Mutational analysis of a minibinder against regucalcin

The target is regucalcin from Alphaproteobacteria.

Target sequence: MVEIECVVDCKNVLGEGPVWCPVENALYWVDIKGKSINRYKPATGDVETWPVDEEPGSIALRRGGGLMVAFYGGFRSYDLDTGTSETIHDIEAETPRSRLNDGRCDRQGRFWAGSMDDLMEEPLGGLYRLDADLSVHKAESNIICSNSLAFSPDGATMYYADLGIDTIWAYDLDTESGEIANRRVFASTKDMQGRPDGSAVDTEGYLWNAMWDGWCLARWAPDGTLERTIELPVQRPTCPMFGGDNLDTIYLTCASIFLSDADLAKQPQAGGVFTITGTGATGLPEPRFAG

Starting binder sequence: MDERLLEQFDEYFEKYKEMGISPEEALRRMLAKFKRNGGITDEEAKRYLKEFQELRREDPDFTLTDFLKILEDRGVNLSRFLII

In silico complex, binder last:
Amino acid sequence: MVEIECVVDCKNVLGEGPVWCPVENALYWVDIKGKSINRYKPATGDVETWPVDEEPGSIALRRGGGLMVAFYGGFRSYDLDTGTSETIHDIEAETPRSRLNDGRCDRQGRFWAGSMDDLMEEPLGGLYRLDADLSVHKAESNIICSNSLAFSPDGATMYYADLGIDTIWAYDLDTESGEIANRRVFASTKDMQGRPDGSAVDTEGYLWNAMWDGWCLARWAPDGTLERTIELPVQRPTCPMFGGDNLDTIYLTCASIFLSDADLAKQPQAGGVFTITGTGATGLPEPRFAG
Amino acid sequence: MDERLLEQFDEYFEKYKEMGISPEEALRRMLAKFKRNGGITDEEAKRYLKEFQELRREDPDFTLTDFLKILEDRGVNLSRFLII
């Protein structure tokens, strides 16, 4: 039986970027518009919050410690002990209304992050790969809202969505070079309630996608057919992440942004962090950024 | 309208202002998003824009946020403004 629980009853404005750390047995996530980085330890219930001065779109745990963060204006390292950051790359500096958004490491430890038009109007964004040597490579352009970055169990398929056009793509990923090719439509969400936000892949290769404004988490088979949905008590789920000792718990971030008081009364835990258990699915360990 | 939602709209509208987009053009873009999400019809969108222009002619200090309160009082669900 699927069980859904709010485990951190916080009021994330735009909760995103959940990353499970198996060494700490902890979930990290960001509040993009609330400008914080957060960590929850299920064993104790402890939550720690690091306020930041720039909107954090997504995060990666670094192999050497600390975080690599896809901030509004670029990739910056972040030191959890001191609360300070250092710029690695500015991204799209000539386009101040765009920002980095969704991001995830591939199985080789490259940090992929995509940008978006913060106004959701124009295809001003792109997709970037940050390699272990800290070089940046642009892989896509003309994107409205980057989302759903996830990687098949063998690492040879990359999933990536443009939320602005209700489309999830799949790519072949050369695991040695990090080059992508053969972009194809994996799934269209045009006929569904909601839009494709963040995703995670399970050990059977299924893509779990949070449907912004869709009140659900959708599970897509590797061939792009919708296998099932899990109904959620929140309108704006944002991104799933497998965690827990056996990687069989789905942690889910969500957003409260632009929900009225009337909307919030119908979903009093909007902006919280949820767990979904009893799905029968198991995730893969989240890779650390190799740089 | 609650203060939290108002602050979120104000931050969003500040982005338009930084781009040099007039309050009237910002409203037009917002109404297009409402229409796309099924919140209003083409006729309603045109009527609201004209009404906002008239209110600003009468009171130059009348803000886009003031107008959003009017739309909310009429039952427009402002949460459909953004899609992300």

All structures and effects on binding described here are computed rather than measured.

(1) The first mutant combines R29H and R36E in helix 2 of the binder and ranks far worse than the starting design, which remains the baseline. Binder R29 forms a salt bridge with target E121, whereas R36 has no stable partner. The mutant cannot be placed reliably on the target. Loss of the bridge is a plausible cause, but the two mutations are not separated.

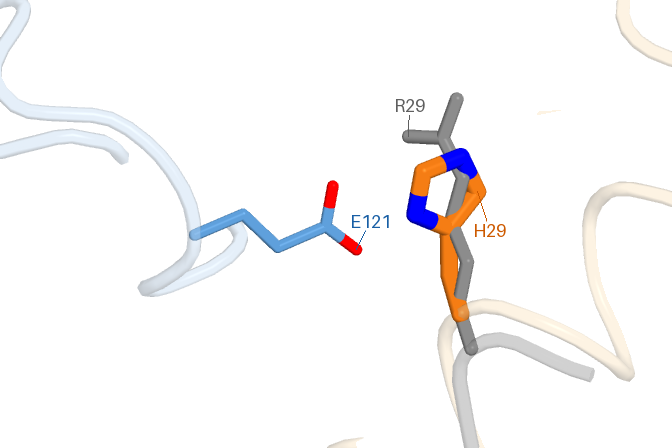
R29H beside target E121, with the old side chain in gray, the new one in orange and the target in blue. These views use one predicted model apiece and draw its polar contacts as dashes; the discussion ignores those that don't recur across predictions.

(2) With K15N and F81P, predicted binding is reduced. In helix 1, the shorter asparagine still rests against target L119 but lacks the lysine's hydrogen bond to target Y72. Loop position 81 merely trades a glancing contact with target F258 for one with R236. Either the missing bond or a loop stiffened by proline could be responsible.

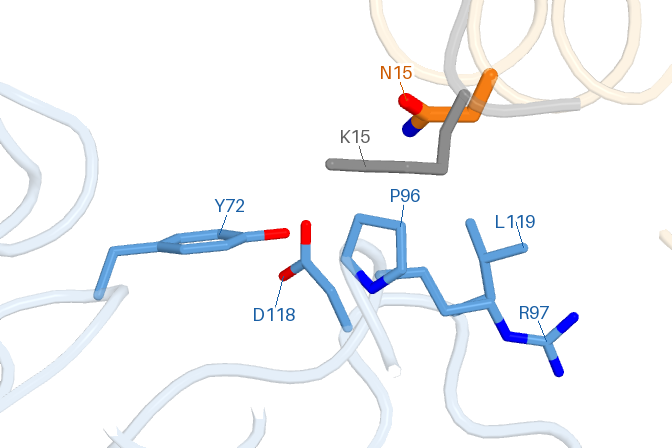
K15N with target Y72, D118 and L119.

(3) The pair M1K and R4V is predicted to be helpful, and this mutant becomes the baseline. Binder K1 only grazes target D261, while V4 gives up the arginine's hydrogen bond to the backbone of target L259. Binder K33 also loses its bond to the backbone of target L119. These contacts do not explain the gain.

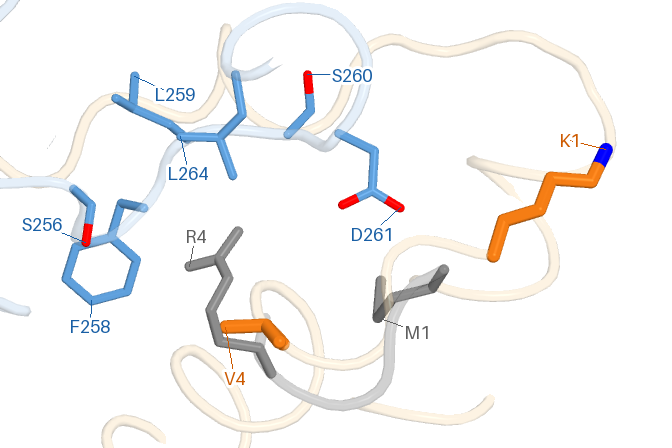
M1K and R4V with target L259, S260 and D261.

(4) Introducing M19Y and N77K gives a mutant that ranks worse. The tyrosine lies against target R97 and L119 just as the methionine does, so its bulk brings no new partner. In the binder's loop, K77 loses the asparagine's faint contact with target S260. Neither difference clearly accounts for the decline.

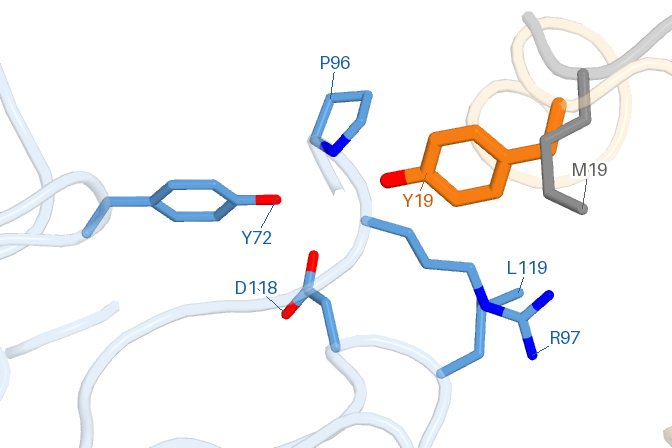
M19Y with target P96, R97 and L119.

(5) D2L together with R29H is predicted to be very harmful. In the baseline, binder D2 sits against target S260 and D261 and hydrogen-bonds to the D261 backbone despite their like charges, while binder R29 pairs with target E121. No reliable pose emerges for the mutant. Both mutants containing R29H fare this way, which casts suspicion on the shorter, largely uncharged histidine without isolating it.

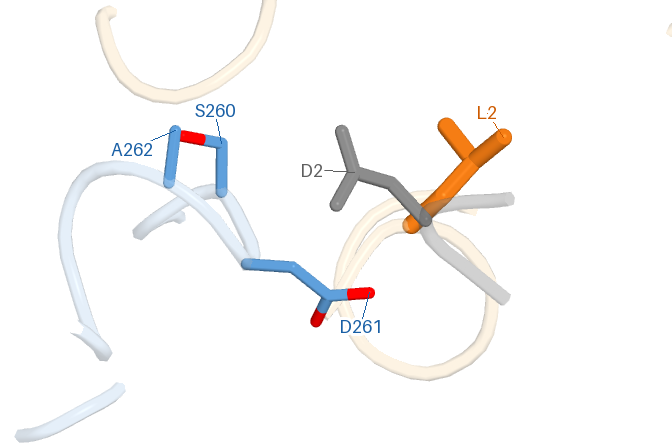
D2L, laid onto the earlier design's pose, with target S260, D261 and A262.

(6) The single mutation Q8W sharply reduces predicted binding. On helix 1, the glutamine fits against target I257 and F258 and hydrogen-bonds to the F258 backbone. Tryptophan keeps both neighbours and reaches target V13 and K33, but the bond disappears and the binder shifts. The site appears to suit a slim polar side chain better than a large ring, even one that touches more of the target.

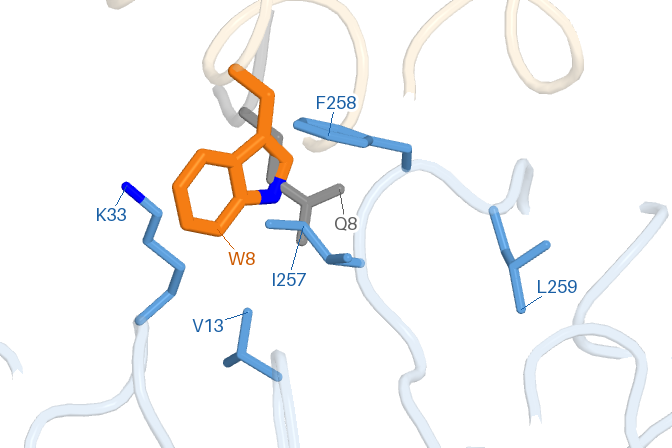
Q8W among target V13, K33, I257 and F258.

(7) At the binder's C-terminus, I84P leaves predicted binding essentially unchanged, and the baseline is kept. Isoleucine contacts target M120 and W212, whereas proline contacts M120, C145 and L163. One set of hydrophobic contacts seems to substitute for another, and hydrogen bonds gained by binder D2, K33 and S79 bring no evident net benefit.

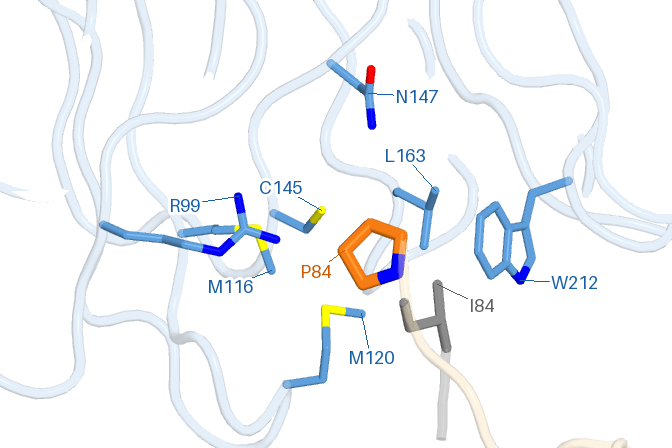
I84P, with the old binder laid onto the new pose, near target M120, C145, L163 and W212.

(8) The triple mutant D2S, Y16K and I83M ranks far worse. It alters three separate contacts: binder D2 with target S260 and D261, Y16 with target L119 and E121, and I83 with target F258. The modelled complex is too uncertain to show what replaces them, and no single mutation can be blamed.

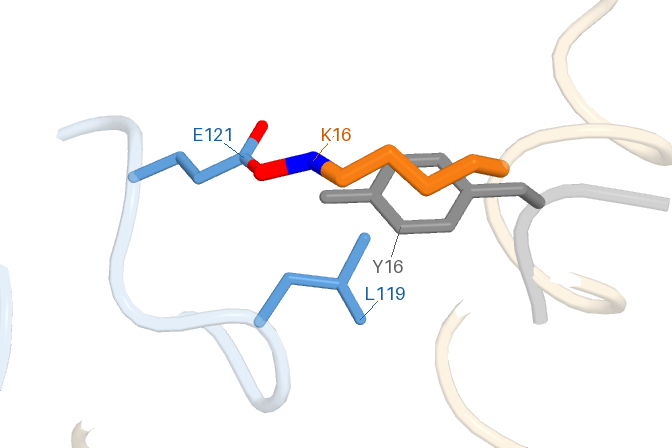
Y16K with target L119 and E121.

(9) On its own, R29L is predicted to be strongly harmful. Leucine still touches target E121 but cannot form the arginine's salt bridge, and binder Y16 stops packing against that glutamate as well. This isolates position 29 and suggests that pairing with E121 is worth more than any repulsion between the arginine and nearby target R97.

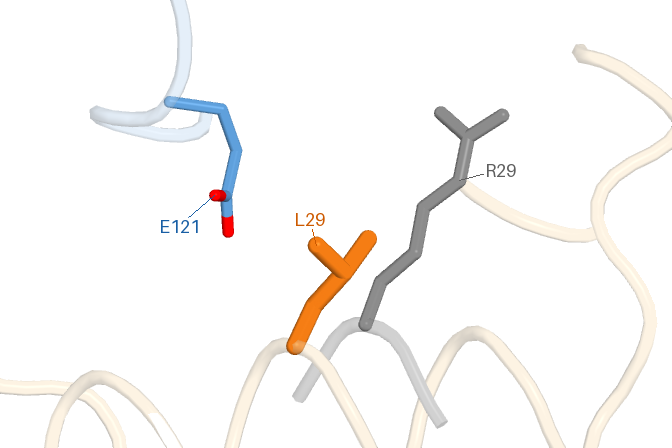
R29L beside target E121.

(10) Y16H is predicted to be harmless, ranking about level with the baseline, and is not carried forward. Like tyrosine, histidine lies against target L119 and E121 and hydrogen-bonds to E121. Neighbouring contacts rearrange, with binder Y12 moving its hydrogen bond from the target L119 backbone to E121. A ring able to donate a hydrogen bond may be all that position 16 requires.

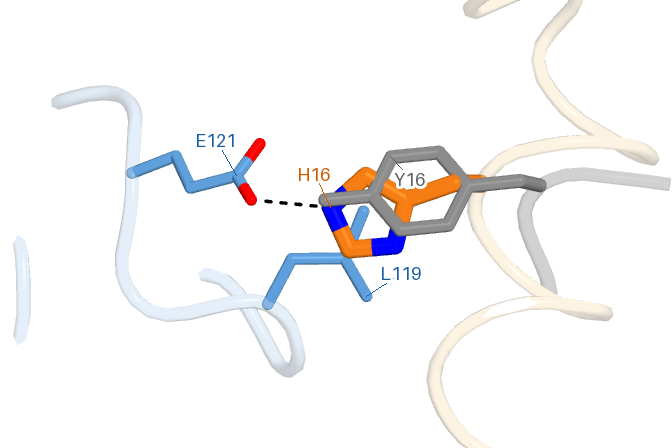
Y16H with target L119 and E121.

(11) Two loop mutations, N77R and I83V, together reduce predicted binding. Binder R77 gains a salt bridge to target D263, but the smaller valine leaves target F258 and only brushes M120 and R195. The lost hydrophobic contact may outweigh the new charge pair, although the individual effects are unknown.

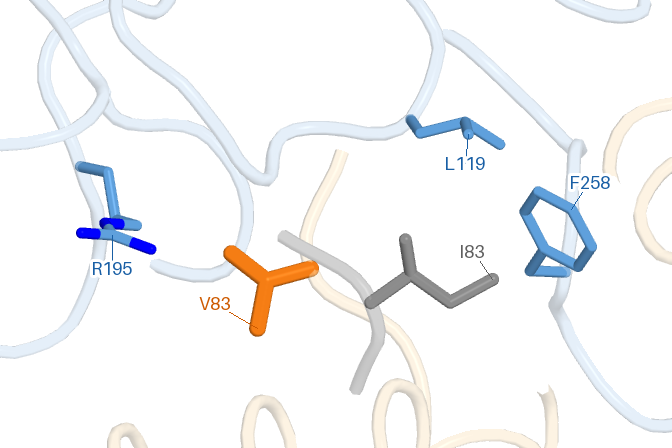
I83V with target L119, R195 and F258.

(12) The mutant carrying Y12L and R29E ranks worse. Binder Y12 rests on target L119 and hydrogen-bonds to its backbone, whereas leucine scarcely reaches it. Binder E29 replaces the salt bridge to target E121 with a like charge. Both changes look unfavorable, yet the penalty is smaller than for R29L alone, a difference the contacts leave unexplained.

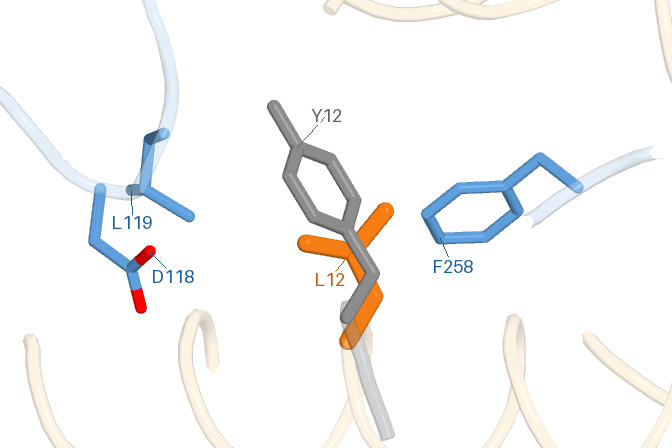
Y12L with target D118, L119 and F258.

(13) Combining K33Q with I83F is predicted to be harmful. On helix 2, glutamine exchanges the lysine's salt bridge to target E121 for hydrogen bonds to the backbone of target L119 and M120. Binder F83 settles against target W212 instead of F258. As with I83V, departure from F258 accompanies a decline, but the lost positive charge is an equally plausible cause.

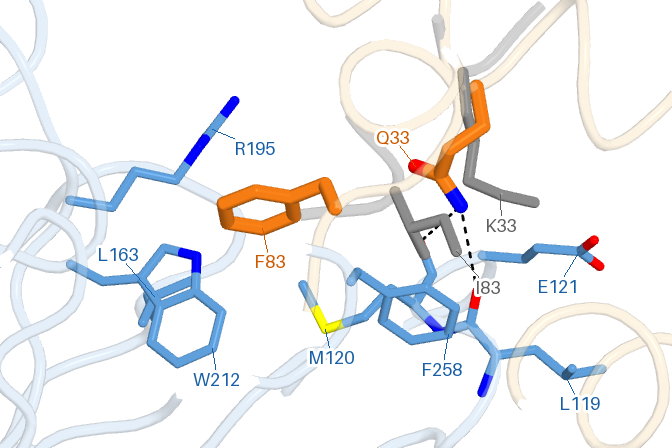
K33Q and I83F with target L119, M120, E121, W212 and F258.

(14) With R80K, F81I and I84P in the C-terminal loop, predicted binding is improved, and all three enter the baseline. Position 80 has no stable target contact before or after. Unlike the phenylalanine it replaces, binder I81 packs against target F258, and its backbone hydrogen-bonds to target R236. Binder P84 retains target M120 and W212 and adds a backbone bond to R99. Since I84P alone is neutral, the gain may come from position 81 or from the combined reshaping of the loop.

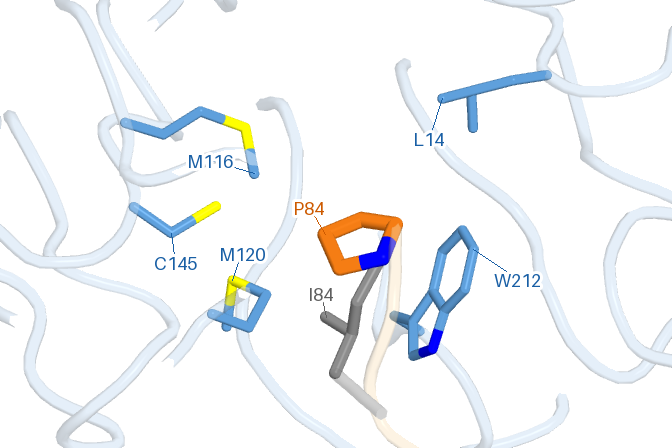
I84P, with the old binder laid onto the new pose, near target M116, M120, C145 and W212.

(15) K15L, Y16E and the reversion I81F together rank far worse. Binder L15 stays on target L119 but forfeits the salt bridge that K15 makes with target D118 in this baseline. Binder E16 puts a negative charge beside target E121, where tyrosine offers a hydrogen bond. Binder F81 keeps target F258 but loses the backbone bond to R236. A poorer charge match to the two acidic target residues probably contributes.

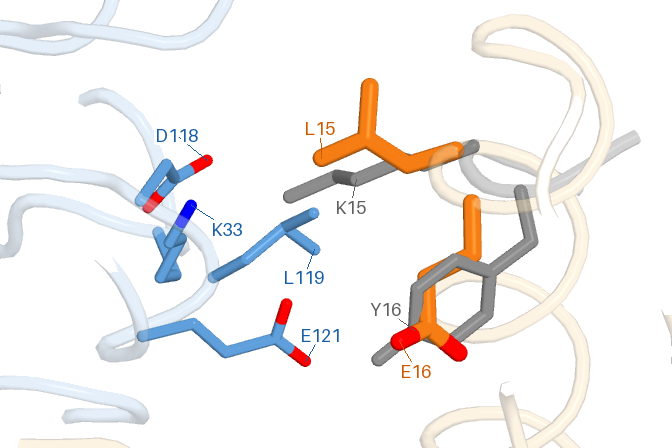
K15L and Y16E with target K33, D118, L119 and E121.

(16) Predicted binding is reduced by L82V alone. This loop leucine spans target M120, L163 and R195, of which valine retains only R195, and binder L5 and S79 both lose their packing against target L259. The longer side chain is apparently needed to reach the hydrophobic surface.

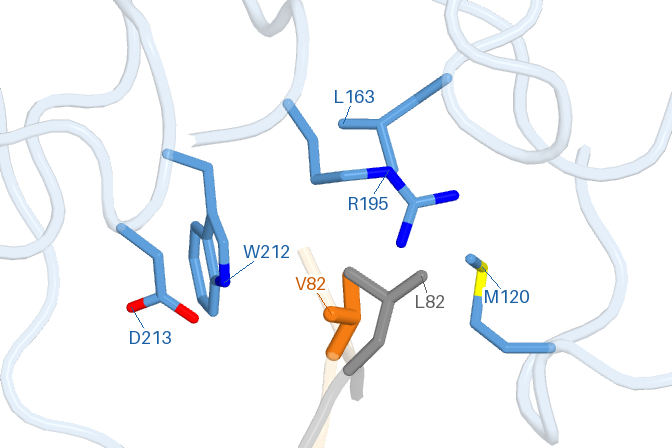
L82V with target M120, L163 and R195.

(17) The P84M mutant ranks better and becomes the baseline. Methionine gives up the proline's contact with target M120 and its backbone bond to R99, keeps W212, and adds C145 and L163. A long, flexible side chain may fit this hydrophobic patch more closely. Binder S79 also gains a hydrogen bond to target S260, while I81 loses its contacts with target R236 and F258, which therefore seem dispensable here.

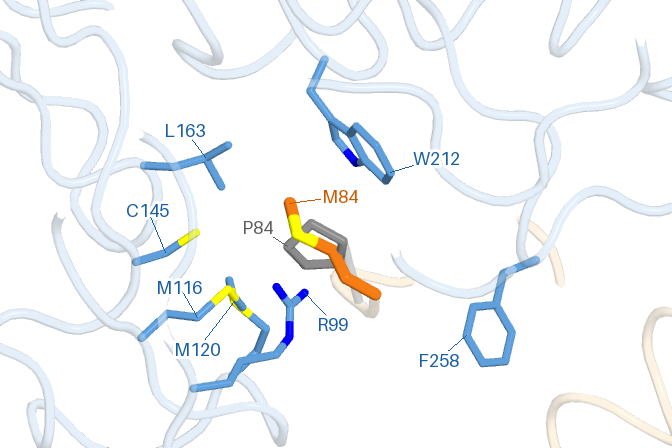
P84M among target R99, M120, C145, L163 and W212.

This last baseline is the best design overall. It carries M1K, R4V, R80K, F81I and I84M, ranks far better than the starting design, and has a confidently predicted interface.

Final binder sequence: KDEVLLEQFDEYFEKYKEMGISPEEALRRMLAKFKRNGGITDEEAKRYLKEFQELRREDPDFTLTDFLKILEDRGVNLSKILIM

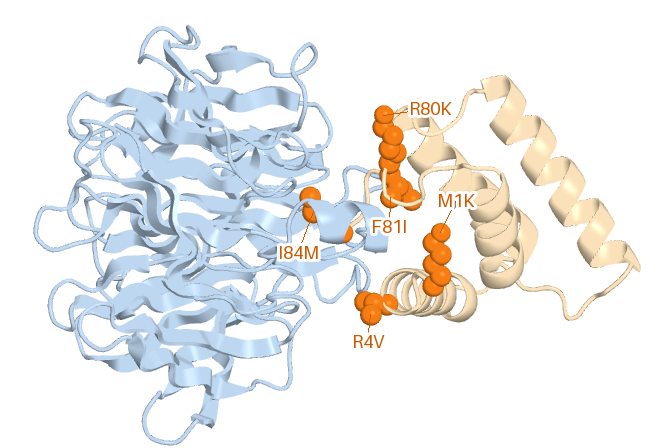
The final complex, with the target in pale blue, the binder in pale orange and side chains that differ from the start as orange spheres.

Taken together, the predictions favor a binder that engages three regions of the target. Around target D118, L119 and E121, they favor positive charge and hydrogen-bonding rings. The clearest case is arginine at binder position 29, and either tyrosine or histidine serves at 16. Support for binder Y12, K15 and K33 is less direct, since each is altered only alongside other residues. Along target I257 to D263, the modelled interface rests on binder D2, L5, Q8, F9, S79 and I83, with glutamine much preferred to tryptophan at 8 and hydrophobic side chains gathered around target F258. On the surface formed by target M120, C145, L163 and W212, the predictions favor nonpolar side chains with sufficient reach, namely leucine at binder position 82 and methionine at 84.

The predictions argue against removing the positive charge at 29, adding a bulky ring at 8 or shortening 82 and, less certainly, against placing acidic residues beside target E121 or drawing position 83 away from target F258. A new salt bridge or a wider contact surface does not by itself improve predicted binding when an established interaction is lost in exchange.